The target is DNA primase from Helicobacter bilis, possibly just one domain of it.

Target sequence: MPTPLTKPLVCYHEKQTNTQGETMIAKERIQEVKDKDLVNVCERLGIELQKNGRNYVAICPFHIENKASFTINTQKNLWYCFGCGEGGDTIKLYMKMKNVNFVKAIDELSILA

Starting minibinder: DKKEEIKKLLKLAREIYEKNKDDDEVRDNYRALAAVAGDILEDGDEEALEKAIKGLRRFIEKYEKYKKQS

This is the structural model for those sequences.
């Protein structure tokens, strides 16, 4: 393991995308889930977004704060929190919000309308 | 000027990323930070510019030792 992580999720865990019991998901399906619009996903998860220029901001759901430090870059479909220094794609957001592993996040994001 | 500082810090952050491409944490945090910092470079106000500088410095300080040998 190249870096200790606070996440308990094995499939997100650096051993990643092969089929040897770590991830059994086709690359096309992973990419389809990554391309799901973060703004829409955040709204479906109950994150209250405010438009700030061409981006969106929110109070970060992953640490306690009173000001908006969570930012979505809509062009690249990535989020970053200036308060806690974490960022990622749609899958990472979902894993952290629901406290689920990579495989389960893919399954649930696939049926999220 | 703050825009020039952000450009310098982005270059340093990219070097850390390129030496640690197989680390999901470094990769995810760099790509997201670079994306939002890029927008701030184009049309951020002074407050956003300062936030980007602080965020980039935090990233570099946290991960610069991870790149000892990649």
């Amino acid at each position: 393991m190249p870096t200790p992580l606070t996440k308990p999720l094995v499939c997100y865990h650096e051993k990643q995308t092969n089929t040897q019991g770590e991830t059994m998901i086709a690359k096309e399906r992973i990419q389809e889930v990554k391309d799901k619009d973060l703004v829409n996903v955040c709204e479906r998860l109950g994150i209250e977004l405010q438009k700030n220029g061409r981006n969106y901001v929110a109070i970060c759901p992953f640490h306690i704060e009173n000001k908006a430090s969570f930012t979505i870059n809509t062009q690249k479909n990535l989020w970053y929190c200036f308060g806690c220094g974490e960022g990622g794609d749609t899958i990472k957001l979902y894993m952290k919000m629901k406290n689920v592993n990579f495989v389960k996040a893919i399954d649930e994001l696939s049926i999220l309308a | 000027d703050k825009k020039e500082e952000i450009k310098k810090l982005l270059k340093l952050a990219r070097e850390i990323y390129e030496k640690n491409k197989d680390d999901d944490e470094v990769r995810d945090n760099y790509r997201a930070l670079a994306a939002v910092a890029g927008d701030i470079l184009e049309d951020g106000d002074e407050e956003a510019l300062e936030k980007a500088i602080k965020g980039l410095r935090r990233f570099i300080e946290k991960y610069e030792k991870y790149k000892k040998q990649s």

All structures here are predicted, and each change in binding reflects how a model rates that variant's interface, with nothing measured.

The first trial makes Asp24→Ile and Leu33→Phe, both in the binder's second helix, and computed binding goes down sharply. Asp24 only grazes the target's His13, whereas Leu33 rests against the target's Tyr80. The model cannot place the variant with confidence, so there are no new contacts to read. A rigid ring may crowd Tyr80, but either substitution could be responsible.

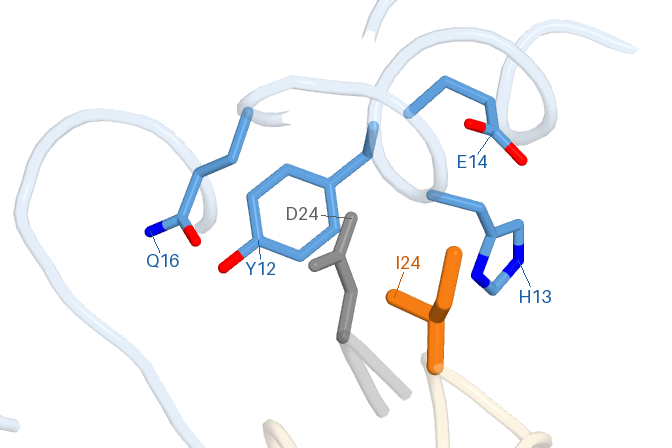
Asp24→Ile near the target's Tyr12, His13, Glu14 and Gln16, with the old side chain gray, the new one orange and target residues blue. Throughout, dashed lines are the polar contacts of just the one model drawn; some don't hold up in repeat predictions, and the text doesn't count them.

At the same positions, Asp24→Asn with Leu33→Gln is predicted to be very harmful. Asn24 makes no lasting contact, while Gln33 still touches the target's Tyr80 and adds a hydrogen bond to it. However, the binder shifts: its Asp28 leaves the target's Lys92, and its Asn29 loses hydrogen bonds to Lys92 and the Gly87 backbone. The new polar contact seems poor compensation.

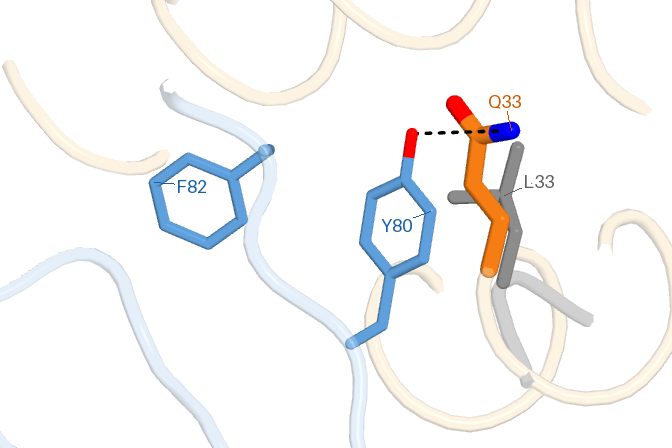
Leu33→Gln beside the target's Tyr80 and Phe82.

Glu25→Ile and Glu42→Pro, again in helix 2, are predicted to be harmless, leaving the starting design as the running best. Position 25 has no steady partner before or after. Proline removes Glu42's salt bridge to the target's Arg54, which suggests that this ion pair is dispensable.

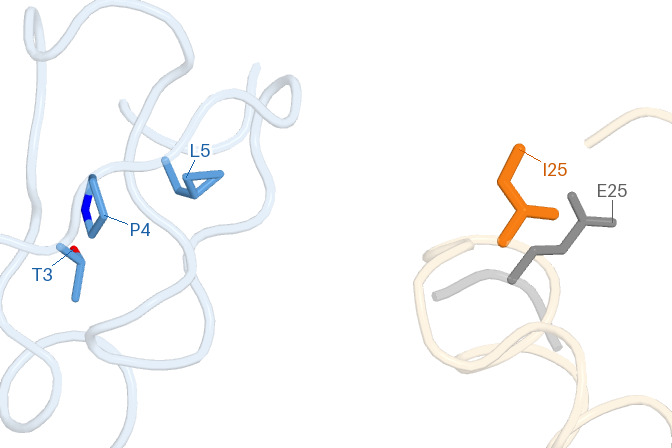
Glu25→Ile with the target's Thr3, Pro4 and Leu5.

With Ala32→Leu and Asp39→Glu, the design is much less likely to bind, by the model, and no reliable complex emerges. Ala32, midway along helix 2, lies against the target's Tyr80 and Gly87, where there is probably little room for leucine. Asp39 forms a salt bridge with the target's Arg54 and hydrogen bonds with its Asn55 and Asn73, an arrangement that a longer acid could also upset.

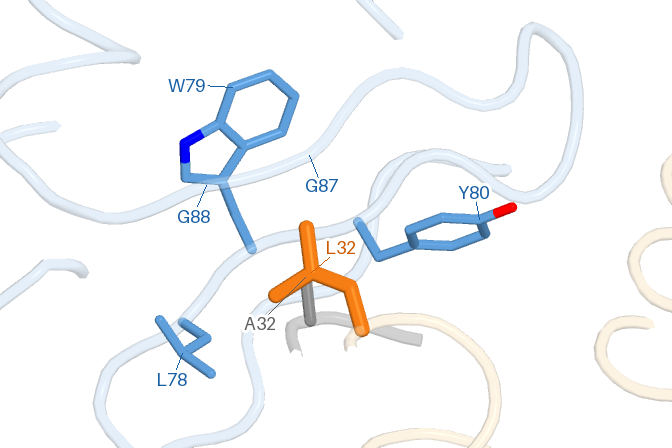
Ala32→Leu among the target's Leu78, Trp79, Tyr80, Gly87 and Gly88.

Computed binding holds steady for Asp28→Gln plus Glu42→Gln. Like the aspartate, Gln28 lies against the target's Lys92, and it also reaches Gly88 and hydrogen bonds to the Asp89 backbone. Gln42 turns the salt bridge with the target's Arg54 into a hydrogen bond. Neutral amides appear adequate at both positions, but neither is carried forward.

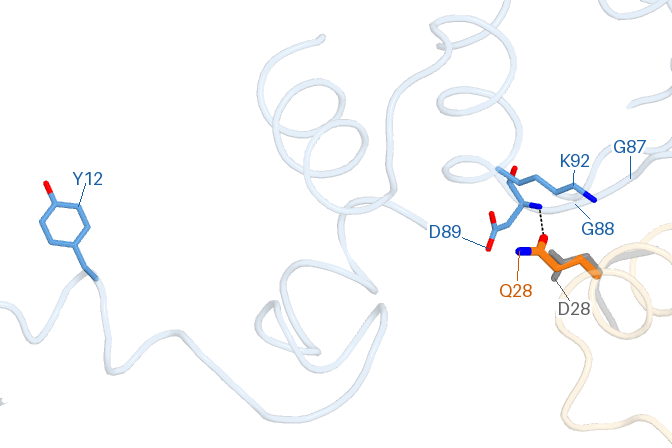
Asp28→Gln near the target's Gly87, Gly88, Asp89 and Lys92.

The next trial combines Asp23→Gly, in the loop before helix 2, with Asp39→Asn, and the calculation is indifferent. Position 23 stays clear of the target. Asn39 gives up the salt bridge but remains against the target's Arg54, keeps the hydrogen bond to Asn55, and exchanges Asn73 for Gln75 as a partner. Small adjustments elsewhere, including the binder's Val36 reaching Asn73, may offset the lost charge.

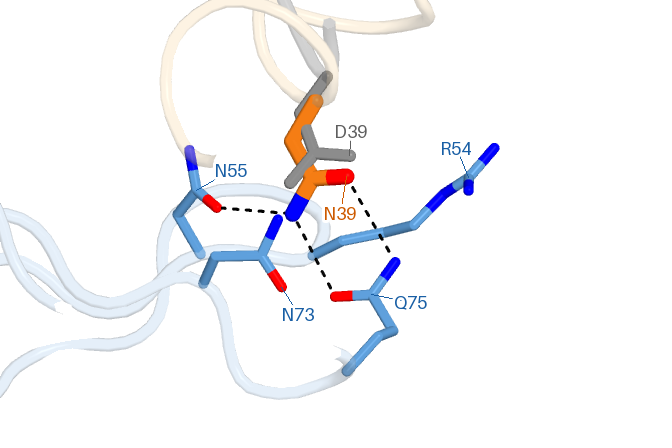
Asp39→Asn with the target's Arg54, Asn55, Asn73 and Gln75.

Leu33→Phe, this time with Ala52→Gly in helix 3, is strongly disfavored by the calculation. Phe33 touches both Tyr80 and Phe82 of the target, and position 52 only skims Phe82 with either residue. Meanwhile the binder's Lys51 comes off Phe82 and its Asp28 off Lys92. The ring may gain contact at its neighbors' expense, though glycine could also loosen helix 3.

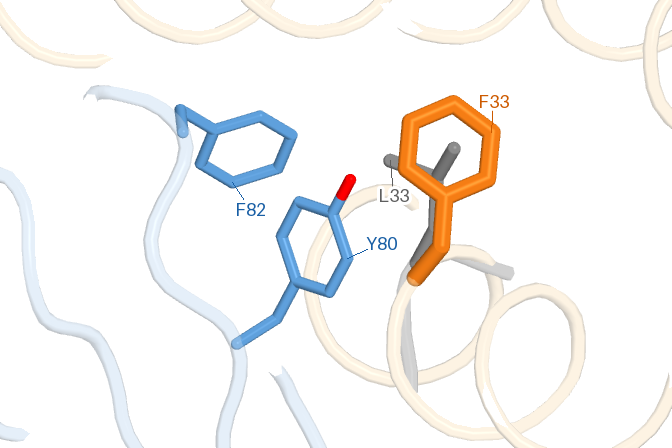
Leu33→Phe next to the target's Tyr80 and Phe82.

Pairing Asp23→Lys with Asp28→Gln leaves predicted binding about where it was. The loop position finds no partner even with its charge reversed. Gln28 again meets the target's Gly88, Lys92 and Asp89 backbone, so this fit is reproducible, although it brings no evident gain.

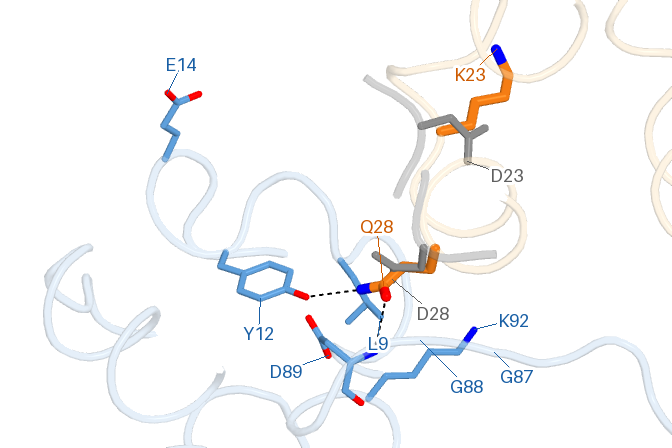
Asp28→Gln and Asp23→Lys with the target's Tyr12, Glu14, Gly88, Asp89 and Lys92.

Glu25→His and Arg31→His, both in helix 2, are predicted to diminish binding. His25 now brushes the target's Glu86, and His31 grazes its Leu78 as the arginine did. The binder's Asp28 slips off Lys92, but that also happens in the neutral trial with Asn39, so the contacts do not really explain the decline.

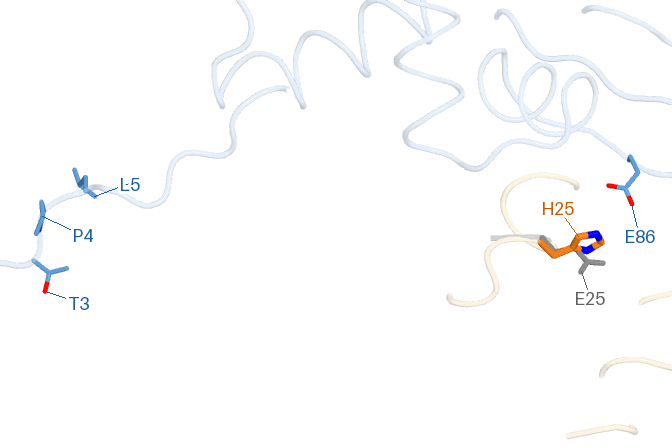
Glu25→His near the target's Thr3, Pro4, Leu5 and Glu86.

For Leu33→Tyr together with Gly55→Ile, computed binding goes down steeply, and the binder's placement becomes uncertain. The binder's Gly55, in helix 3, sits just within reach of the target's Tyr80 and Phe82, while Leu33 rests on Tyr80. Both substitutions add bulk over the same aromatic patch, which plausibly holds the helices away from it.

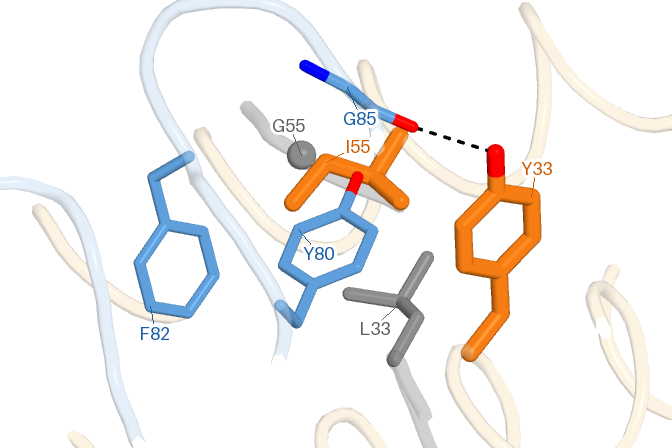
Leu33→Tyr and Gly55→Ile beside the target's Tyr80, Phe82 and Gly85.

Ala32→Leu returns with Glu42→Tyr, and the pair is predicted to be very harmful. No trustworthy complex is found. Tyrosine cannot keep the salt bridge to the target's Arg54, but position 42 has already tolerated proline and glutamine. Suspicion therefore falls on Leu32, twice associated with a large loss, crowding the target's Tyr80 and Gly87.

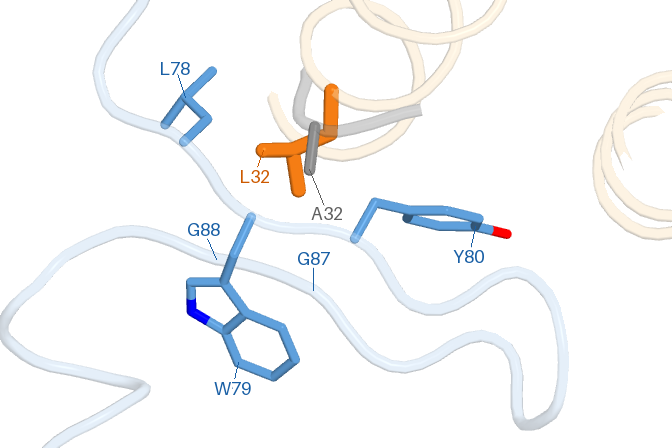
Ala32→Leu with the target's Leu78, Trp79, Tyr80, Gly87 and Gly88.

The calculation disfavors Asp28→Ser with Ala52→His. Ser28 replaces packing on the target's Lys92 with hydrogen bonds to that lysine and the Gly87 backbone. His52 presses on the target's Phe82, which alanine hardly reached, and the binder's Ile40 loses its contact with the ring. Trading a hydrophobic partner for a more polar one may be the cost.

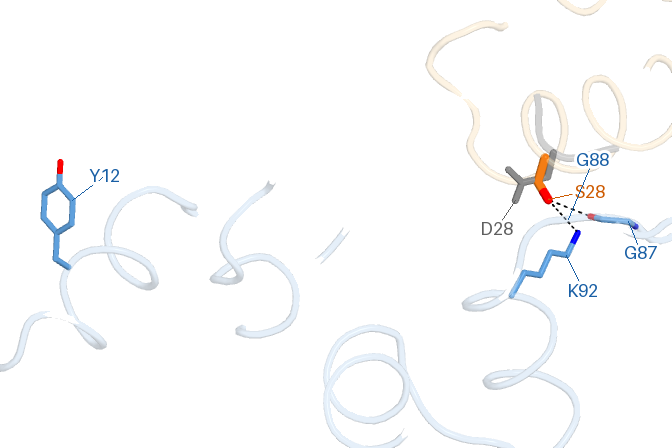
Asp28→Ser near the target's Tyr12, Gly87, Gly88 and Lys92.

Glu25→Arg and Arg58→Ile make the design less likely to bind, by the model. Position 25 still has no stable contact. Arg58, in helix 3, hydrogen bonds to the backbone of the target's Phe82 and Gly83 and lies along Gly85; isoleucine has no side-chain donor and scarcely reaches this loop. That loss probably outweighs the new contacts elsewhere, including a salt bridge from the binder's Lys62 to the target's Glu86.

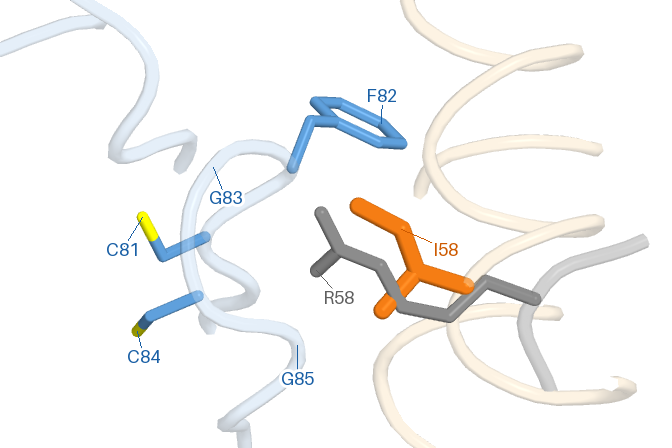
Arg58→Ile beside the target's Cys81, Phe82, Gly83, Cys84 and Gly85.

Ala32→Gly with Asp43→His, both in helix 2, is predicted to boost binding, and this variant becomes the running best. Gly32 only lightly touches the target, but the binder's Arg31 and Ala35 now settle on the target's Leu78, and Asp28 forms a salt bridge with Lys92. Removing the methyl group may let the helix sit closer. His43 stacks against and hydrogen bonds to the target's Arg54, which Asp43 merely grazed. The binder gives up Glu42's salt bridge, along with the hydrogen bonds from Asn29 to Lys92 and from Asp39 to Asn73. Either substitution could account for the gain.

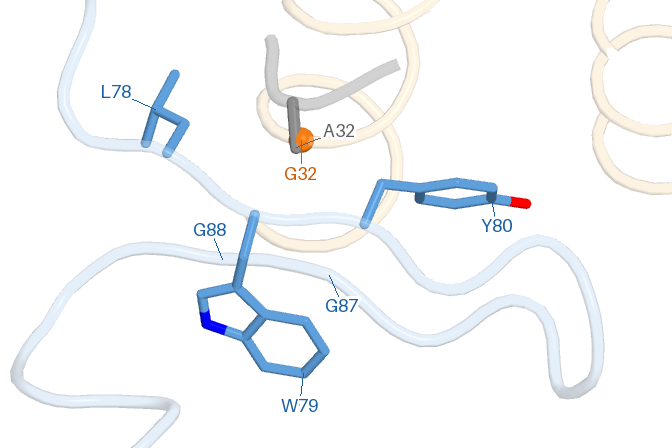
Ala32→Gly facing the target's Leu78, Trp79, Tyr80, Gly87 and Gly88.

On this new background, Gly32→Asp and Ala35→Lys send computed binding far down, with no convincing docked arrangement. Gly32 faces the target's Leu78, Trp79, Tyr80 and Gly88. Ala35 fits against its Asn73, Lys76 and Leu78, with a backbone hydrogen bond to Asn73. Larger, charged side chains probably fit poorly in such close quarters, and Lys35 would also bring a like charge toward Lys76.

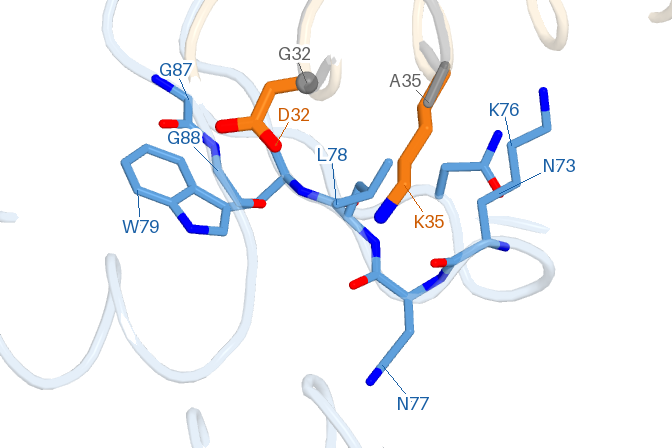
Ala35→Lys and Gly32→Asp, overlaid on the earlier design's pose, near the target's Asn73, Lys76, Leu78, Trp79 and Gly88.

Leu33→Glu combined with Asp39→Asn is heavily disfavored by the calculation, which again cannot position the binder confidently. Asn39 cannot form the salt bridge to the target's Arg54, though that was tolerated in the starting design. The likelier problem is an acid replacing the leucine against the target's Tyr80, where it would be partly shielded from water.

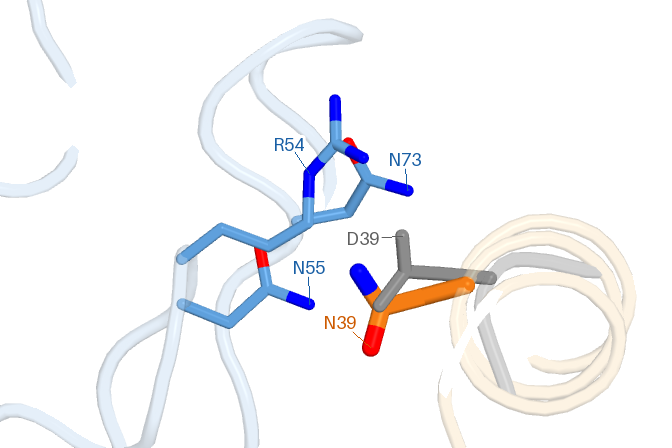
Asp39→Asn, overlaid on the earlier design's pose, with the target's Arg54, Asn55 and Asn73.

Asn29→Arg in helix 2 and Glu61→Arg in helix 3 are predicted to be helpful, and both join the running best. Asn29 touched the target's Glu86 and hydrogen bonded to the Gly87 backbone. Arg29 instead extends along Gly85 and Glu86 and forms a salt bridge with the glutamate. Position 61 has no steady contact either way, so the new ion pair is the more plausible cause, although the added positive charge at 61 may contribute.

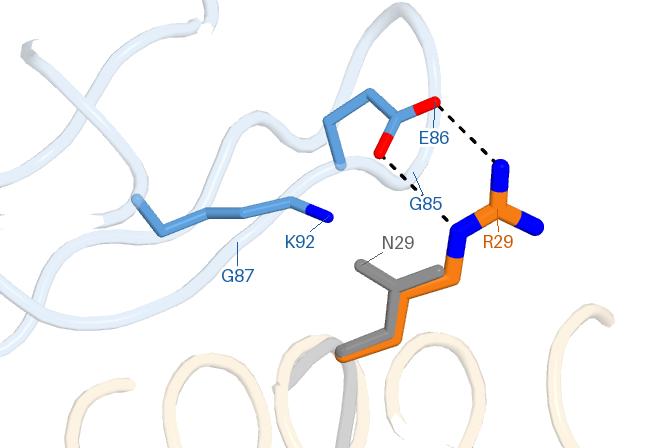
Asn29→Arg beside the target's Gly85, Glu86, Gly87 and Lys92.

With Asp28→Glu and Arg29→Asp, computed binding goes down a long way. Glu28 keeps the main-chain hydrogen bond to the target's Gly88 and reaches the Asp89 backbone, but it loses the Lys92 salt bridge and approaches Asp89's negative charge. Asp29 takes over the pairing with Lys92, yet now sits close to the acidic Glu86. Repulsion at both positions probably outweighs the new bonds.

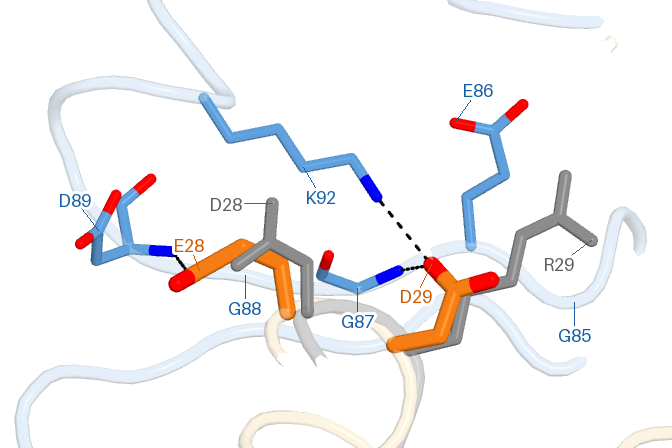
Asp28→Glu and Arg29→Asp near the target's Glu86, Gly87, Gly88, Asp89 and Lys92.

Asp39→Asn, paired with Lys51→His in helix 3, is predicted to diminish binding. Asn39 retains the hydrogen bond to the target's Asn55 but not the salt bridge to Arg54. His51 hardly meets the target's Phe82, which the long lysine chain lay against. Since Asn39 was tolerated earlier, the lost packing may matter more, but the background has changed and the two effects cannot be separated.

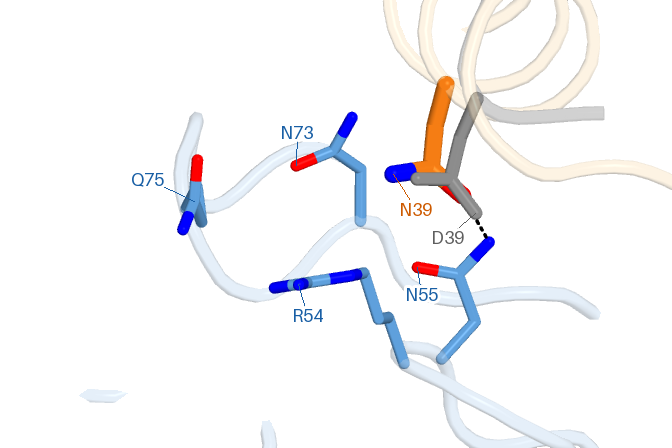
Asp39→Asn with the target's Arg54, Asn55, Asn73 and Gln75.

The best design overall carries Asn29→Arg, Ala32→Gly, Asp43→His and Glu61→Arg. By the model, it is far more likely to bind than the starting design, and its interface is predicted with confidence.

Final sequence: DKKEEIKKLLKLAREIYEKNKDDDEVRDRYRGLAAVAGDILEHGDEEALEKAIKGLRRFIRKYEKYKKQS

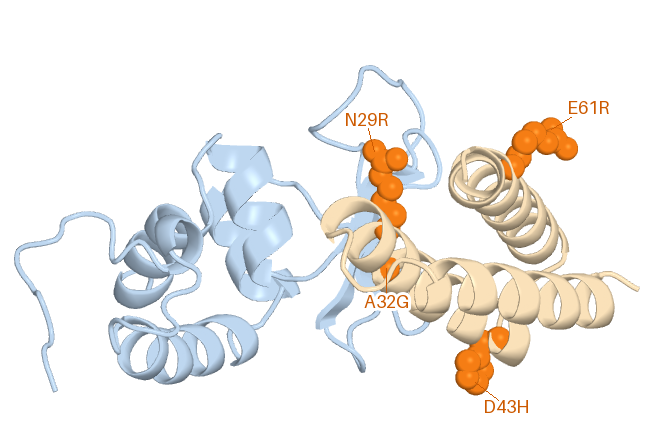
The whole final complex, with the target pale blue, the binder pale orange and the side chains that differ from the start as orange spheres.

For this target, the predictions favor a helix lying close against the strands, with small residues at its center: glycine at binder position 32 and alanine at 35. The target's Tyr80 and Phe82 are best covered by aliphatic side chains, namely the binder's Leu33, Val36, Ile40 and the stem of Lys51, while Arg31 rests on the target's Leu78.

Around this core, the calculation favors matched polar groups. The binder's Asp28 pairs with the target's Lys92, though glutamine also served in the starting design, and Arg29 pairs with Glu86. The binder's Asp39 and His43 engage the target's Arg54, and its Arg58 donates hydrogen bonds to the backbone of Phe82 and Gly83. Binder positions 23 and 42 appear permissive.

Substitutions were always tested in pairs, so the things to avoid are inferred: added bulk at binder positions 32, 35 and 55, aromatic or polar replacements for Leu33, short hydrophobic replacements for Arg58, and acids that reach toward the target's Glu86 or Asp89.